User: The target is a glyoxalase-like domain-containing protein from Actinomycetes.

Target sequence: MATEFQVTFDCGDPASLSEFWAEVLGYRLQDPPPGFDSWDAALDAFGVPPERRNDASGVIDPDGRGPRLFFQRVPEGKAAKNRVHLDVRAAPGLRGDERMNALEAEADRLVGLGATRVERHDPAPPLGEGHIVLQDPEGNEFCLD

Starting minibinder: GLEEALGKTDLTIRSIFVFRVDDEHYFVFAVLVDSDGEVYEAAFRVPASFVVEPVPYHYSIKRESLREFVRLALEQSQ

Model: All structures and binding changes here are computed predictions, with no measurement to confirm them.

User: The first step is F17N/V31E on the binder. F17, in strand 1, rests against target Q30, W39, S57, G58, R68 and F70, while V31, in strand 2, has no steady contact. Keep or toss, binding-wise?

Model: Either. Predicted binding is about the same, so the starting design remains the baseline. N17 hydrogen-bonds to target Q30 and R68, E31 finds no steady partner, and binder R20 gains a backbone hydrogen bond to target D55. The polar contacts may offset the lost aromatic packing.

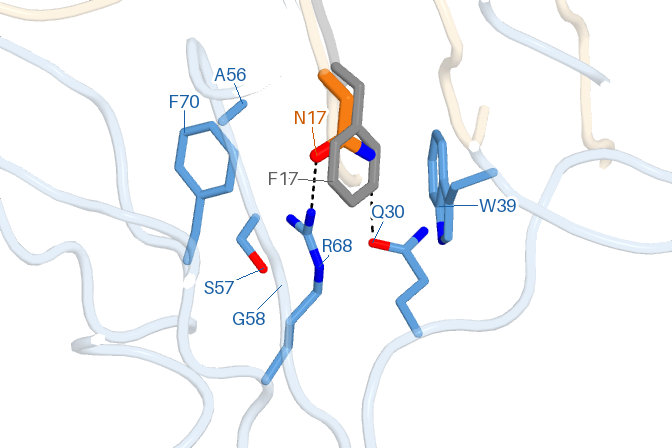
F17N beside target Q30, W39, R68 and F70, with the old side chain gray, the new one orange and target residues blue. Here and below, any dashes link polar atoms that lie close in one sampled model; some don't hold up in repeat predictions, and the text doesn't count them.

User: Binder F27, in strand 2, lies against target L43, F46 and V48, and binder E41, in strand 3, meets target P34. Does F27R/E41Q reduce affinity?

Model: Yes, predicted affinity decreases. The variant has no reliable bound pose, so its contacts are unknown. A charge facing that hydrophobic patch is a plausible cause, though the substitutions are not separated.

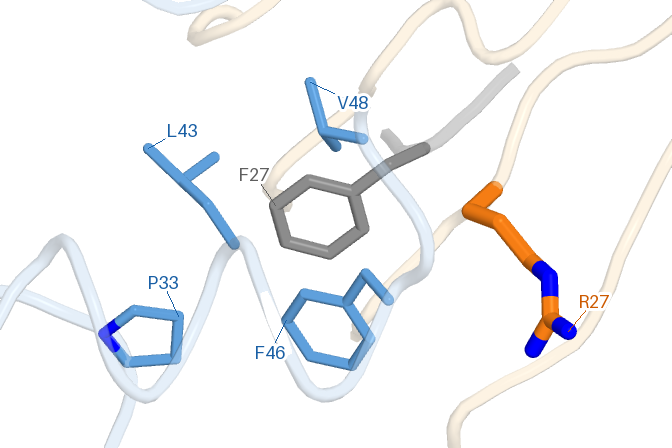
F27R with target P33, L43, F46 and V48.

User: Binder S15, in strand 1, only grazes target Q6, Q30 and R68, and binder A43, in strand 3, sits on target P33. How does S15W/A43K affect the thermodynamic favorability of binding?

Model: It is predicted to go down sharply, and the binder cannot be placed with confidence. Both substitutions enlarge small residues, so either might crowd the interface.

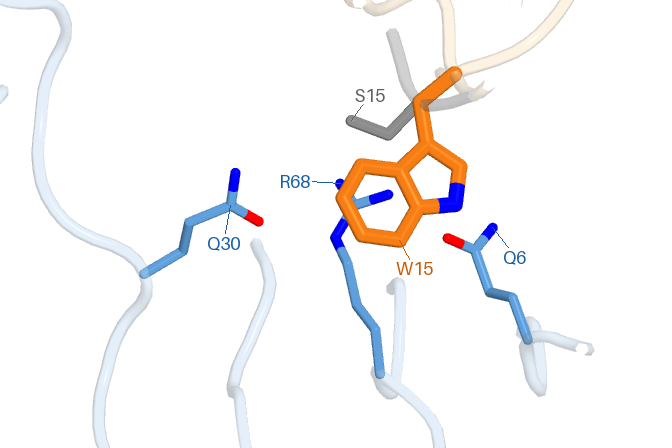
S15W, laid onto the earlier design's pose, near target Q6, Q30 and R68.

User: Binder F29, in strand 2, packs against target P33 and W39. Does F29R do anything to binding at all?

Model: Yes, it greatly weakens predicted binding, and no dependable pose emerges. Arginine's long, charged side chain probably fits poorly against the proline and tryptophan rings.

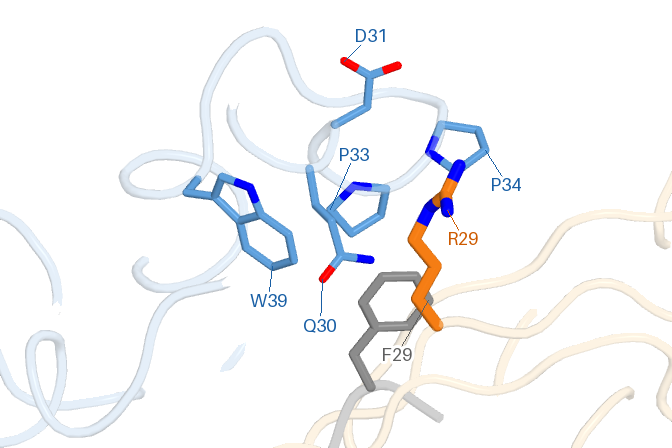
F29R with target Q30, D31, P33, P34 and W39.

User: What is the net effect of F17N alone, removing the ring that touches target Q30, W39, S57, G58, R68 and F70?

Model: Essentially no net effect is predicted. N17 still touches target W39 and hydrogen-bonds to target Q30 and R68, while binder R20 again gains its backbone bond to target D55. This partly polar site seems to accept either packing or hydrogen bonding. The match with F17N/V31E also suggests that V31E does little there.

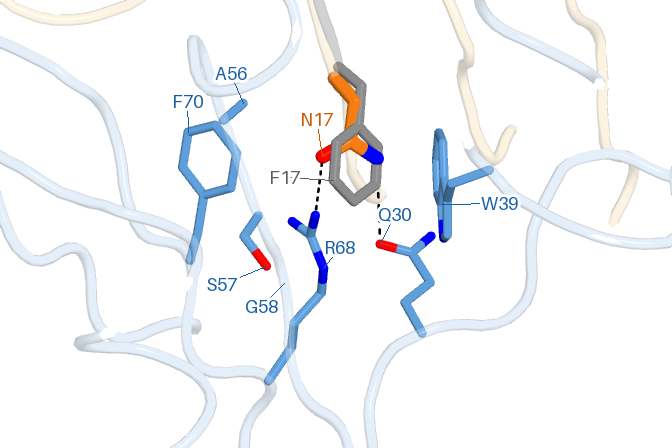
F17N among target Q30, W39, S57, G58, R68 and F70.

User: F27R/Y59A replaces the binder ring facing target L43, F46 and V48, along with a loop tyrosine that brushes target Q72. Keep or toss?

Model: Toss; predicted binding is far worse, with no trustworthy pose to inspect. Both variants containing F27R fare poorly, which points toward lost hydrophobic packing, although neither isolates it.

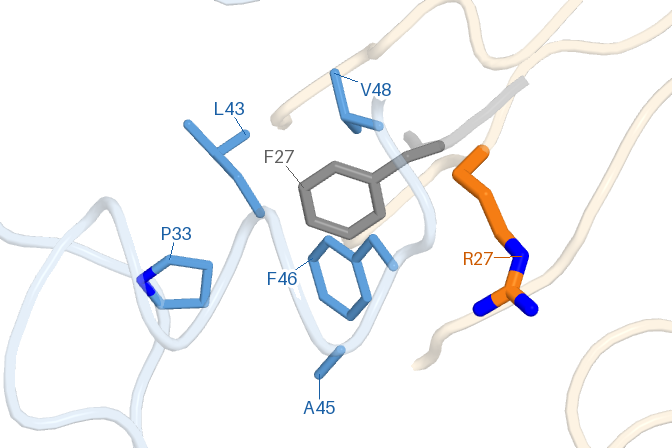
F27R beside target L43, A45, F46 and V48.

User: Binder R20, in strand 1, lies against target R52, bringing like charges together, and binder V31 has no steady partner. Does R20P/V31E reduce affinity?

Model: No, predicted affinity increases greatly, and this variant becomes the baseline. P20 still packs against target R52, while E31 only grazes target Q30. Binder S15 gains a hydrogen bond to target Q30, and binder F29 and Y57 reach target P32 and P75, respectively, though binder F19 loses target W39. Proline plausibly removes repulsion and stiffens the backbone. V31E looks neutral alongside F17N, but a contribution here cannot be excluded.

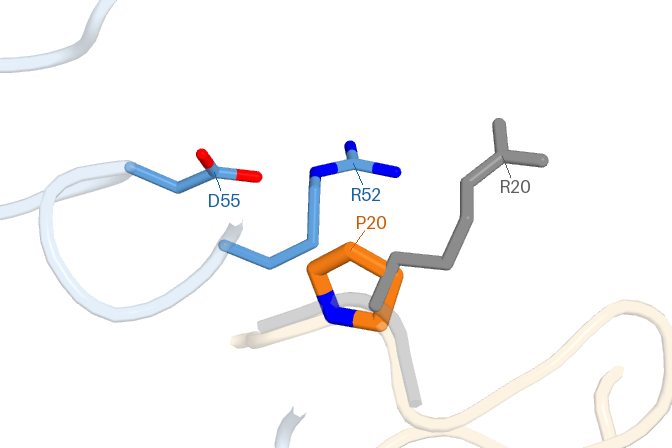
R20P with target R52 and D55.

User: Binder F19, in strand 1, now nestles among target L43, V48, R53, D55 and A56, and binder F44, in strand 3, skims target F46. How does F19W/F44Y affect the favorability of binding?

Model: It goes down steeply in the prediction. W19 reaches target W39 and hydrogen-bonds to the backbone of target R53 but loses target D55, while Y44 remains marginal. Binder S15 switches its hydrogen bond from target Q30 to R68, which also forms a salt bridge with binder E31. Binder F29 loses target P32, and binder H58 loses its hydrogen bond to target Q72. The larger ring may shift the interface, though F44Y could share the blame.

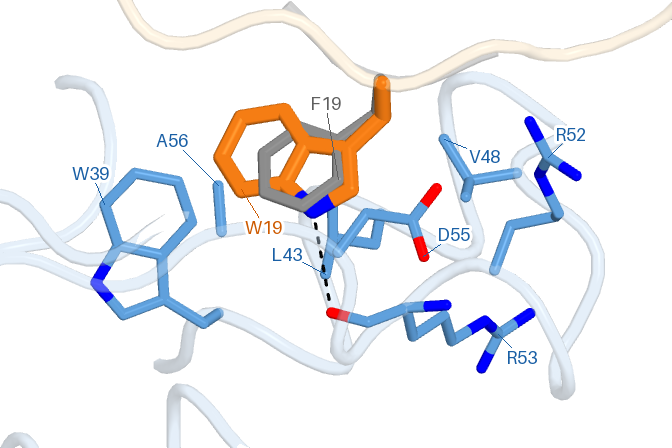
F19W among target W39, L43, V48, R53, D55 and A56.

User: Binder S15 hydrogen-bonds to target Q30 and leans on target R68. Does S15T do anything to binding at all?

Model: Yes, it weakens modelled binding considerably. T15 has no steady contact, and binder F29 loses target P32. A salt bridge from binder E31 to target R68 and packing of binder A43 on target F46 apparently fail to compensate. Threonine keeps the hydroxyl, but its extra methyl may prevent the geometry that serine adopts.

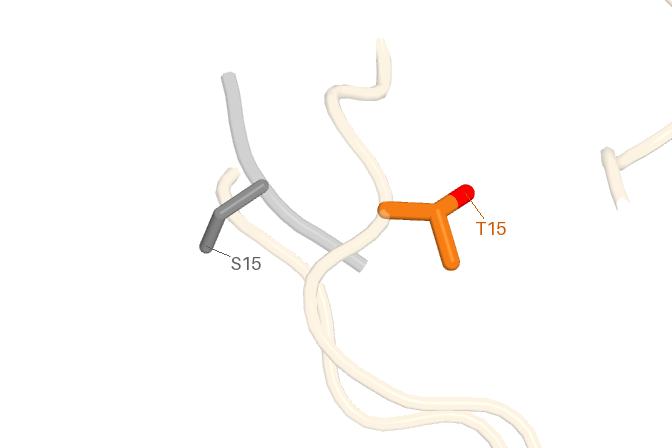
S15T, with the old binder laid onto the new pose and no target residue close enough to draw.

User: Binder F29 covers target P32, P33, P34 and W39, while binder E31 hardly reaches target Q30. What is the net effect of F29N/E31D?

Model: No appreciable net effect is predicted, and the baseline stays. N29 retains only target P33, D31 remains at the fringe of target Q30, and binder H58 loses its hydrogen bond to target Q72. The contacts do not explain why these losses are tolerated.

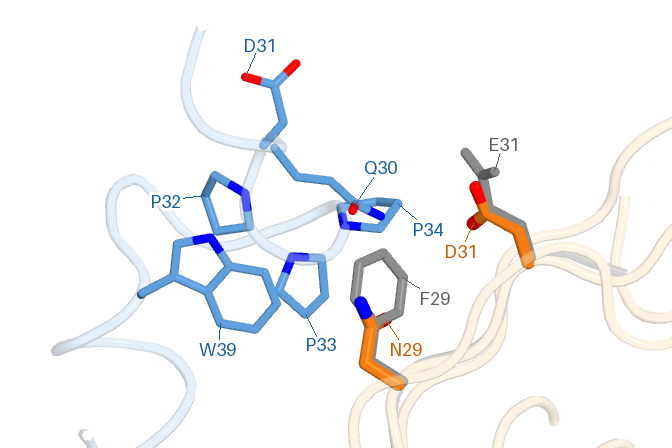
F29N/E31D with target Q30, P32, P33, P34 and W39.

User: F44A removes the binder's strand 3 ring that only skims target F46. Keep or toss?

Model: Keep; predicted binding improves, and F44A joins the baseline. A44 itself still hardly touches target F46, but binder A43 now packs against that residue and binder R45 hydrogen-bonds to its backbone. Removing bulk may let the neighboring residues settle closer to the target.

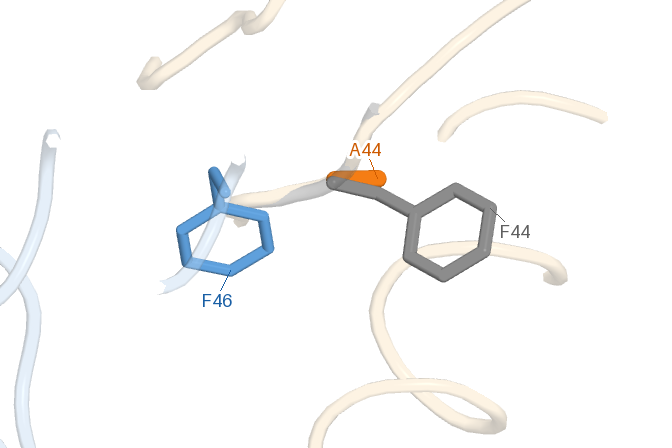
F44A beside target F46.

User: Binder I16, in strand 1, makes a backbone hydrogen bond to target R68, and binder F29 spans target P32, P33, P34 and W39. Does I16D/F29M reduce affinity?

Model: Yes, computed affinity falls a long way. D16 keeps the backbone bond, and M29 keeps all but target P34. Binder F19, E41 and A43 lose their packing on target D55, P34 and F46, respectively. Since position 29 tolerates asparagine in another variant, I16D is the likelier cause, perhaps because aspartate suits a strand poorly, but it is not isolated.

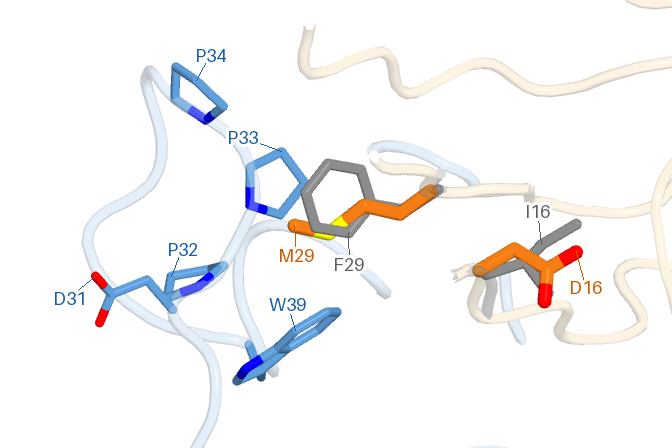
I16D/F29M with target D31, P32, P33, P34 and W39.

User: Binder R45, in strand 3, packs against target F46 and hydrogen-bonds to its backbone. How does R45V affect the favorability of binding?

Model: It is predicted to be about unchanged. V45 keeps the packing without the hydrogen bond, and binder V21 loses target V48. That bond seems dispensable.

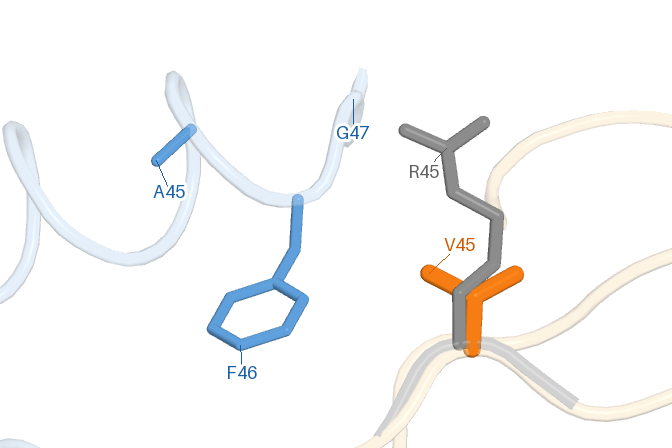
R45V near target A45, F46 and G47.

User: Does R45L, replacing the same arginine at target F46, do anything to binding at all?

Model: Not really, it is neutral in the prediction. L45 only brushes target F46, and binder A43 loses its packing there. Even close packing from position 45 appears to matter little.

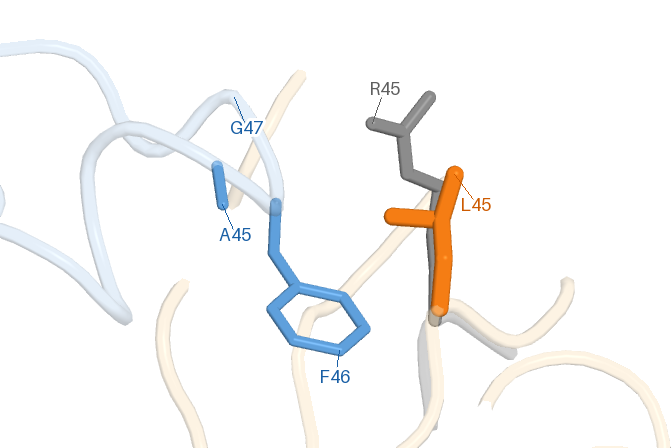
R45L with target A45, F46 and G47.

User: Binder H58, in a loop, touches and hydrogen-bonds to target Q72, while binder Q76, in helix 2, grazes target F46. What is the net effect of H58T/Q76M?

Model: No real net effect is expected, so the baseline holds. T58 preserves the hydrogen bond with less packing, and M76 settles against target F46. A small loss and a small gain may cancel, or both may be unimportant.

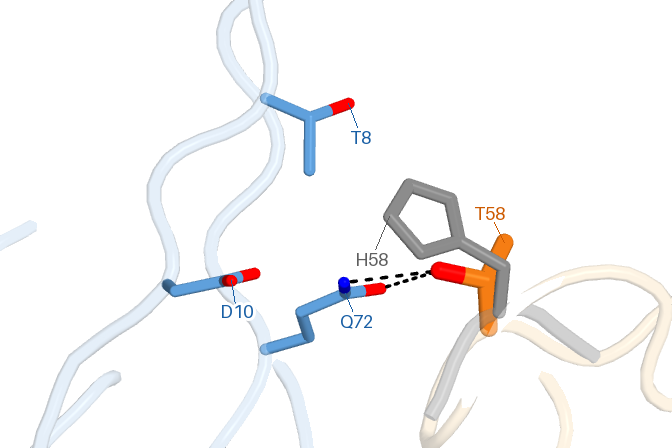
H58T near target T8, D10 and Q72.

User: F19D replaces the binder ring enclosed by target L43, V48, R53, D55 and A56. Keep or toss?

Model: Toss; predicted binding worsens greatly. D19 packs only on target V48 and sits near the like charge of target D55. Binder F17 trades target R68 for A56, binder F27 gains target W39, and binder R45 loses its hold on target F46. Lost hydrophobic burial and added repulsion probably act together.

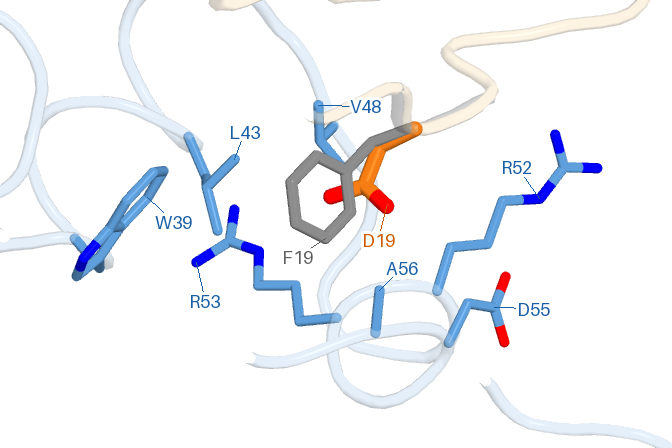
F19D among target L43, V48, R53, D55 and A56.

User: R45K keeps the charge of the binder arginine that packs on and hydrogen-bonds to target F46. Does it reduce affinity?

Model: No, predicted affinity seems steady, and the baseline keeps R45. K45 loses the hydrogen bond and scarcely meets target F46. Together with valine and leucine, this suggests a permissive position.

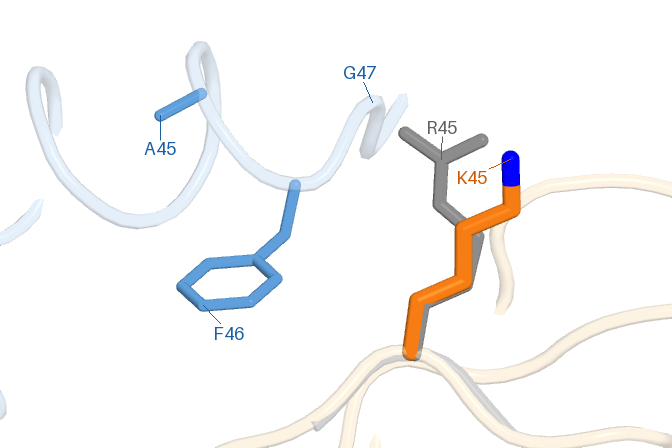
R45K beside target A45, F46 and G47.

User: Binder F19 fills the site formed by target L43, V48, R53, D55 and A56, and binder loop residue Y57 rests on target V74 and P75. How does F19K/Y57L affect the favorability of binding?

Model: It is computed to go down sharply. K19 lies along target L43, V48 and R53 and hydrogen-bonds to the target backbone at R53 and A56, while L57 touches target Q72 and V74. Binder F17 and F27 gain target A56 and W39, respectively, but binder S15 and F17 lose packing on target R68, and F17 also loses target G58. The new bonds may not repay the cost of burying lysine's charge, though Y57L could contribute.

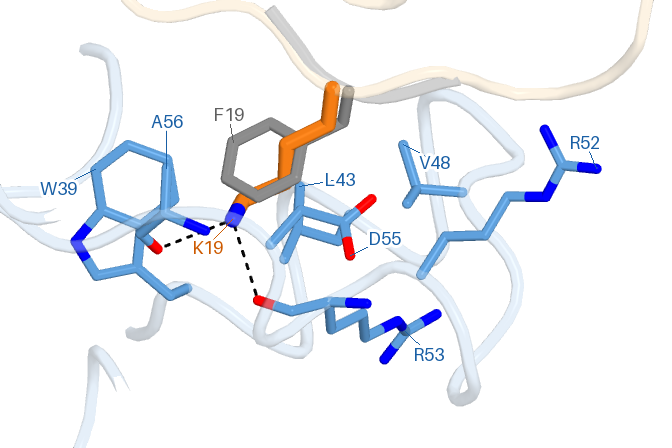
F19K with target L43, V48, R53, D55 and A56.

User: Binder I16 has its backbone bond to target R68, and binder F27 contacts target L43, F46 and V48. Does I16D/F27H do anything to binding at all?

Model: Yes, it weakens predicted binding severely, leaving no reliable pose. Aspartate may unsettle strand 1, and histidine may be too polar for the hydrophobic patch, but their effects cannot be separated.

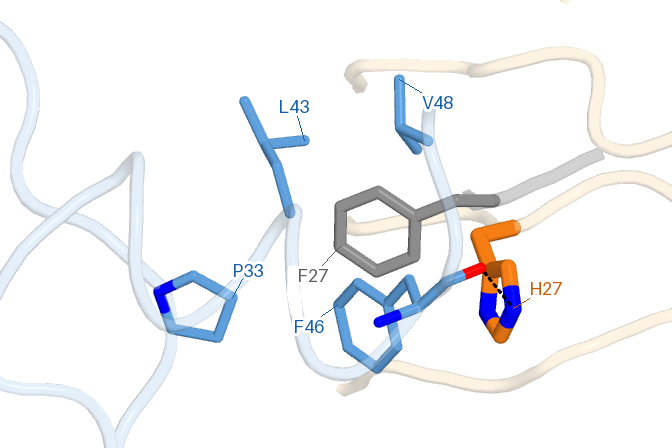
F27H near target P33, L43, F46 and V48.

User: Which variant ranks best overall?

Model: R20P/V31E/F44A, which has a confidently modelled interface and far better predicted binding than the start.

Its sequence: GLEEALGKTDLTIRSIFVFPVDDEHYFVFAELVDSDGEVYEAAARVPASFVVEPVPYHYSIKRESLREFVRLALEQSQ

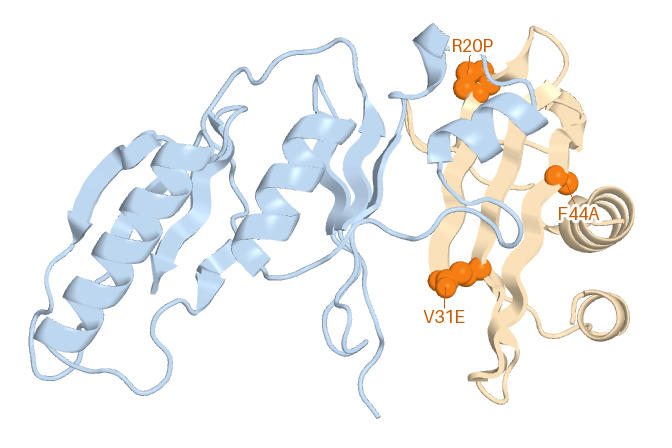
The final complex, with the target pale blue, the binder pale orange and side chains that differ from the start as orange spheres.

User: What does this target want from a binder?

Model: The predictions favor a sheet that presents phenylalanines at binder positions 19 and 27 to the hydrophobic surface around target L43, F46 and V48. Every variant replacing either ranks lower, although only F19D is isolated. They also favor a small serine at binder 15 to hydrogen-bond with target Q30, probably an uncharged proline at 20 beside target R52, and alanine over phenylalanine at 44.

Other binder positions appear more flexible. Position 17 can meet target Q30 and R68 with either an aromatic ring or a hydrogen-bonding amide. F29 covers the target's proline-rich loop, yet asparagine is tolerated alongside E31D, and position 45 accepts arginine, lysine, valine or leucine.

The predictions argue against aspartate at binder 19, arginine at 29 and even threonine's added bulk at 15. With less certainty, because they come from paired substitutions, they also disfavor lysine or tryptophan at 19, arginine or histidine at 27, and aspartate in place of I16.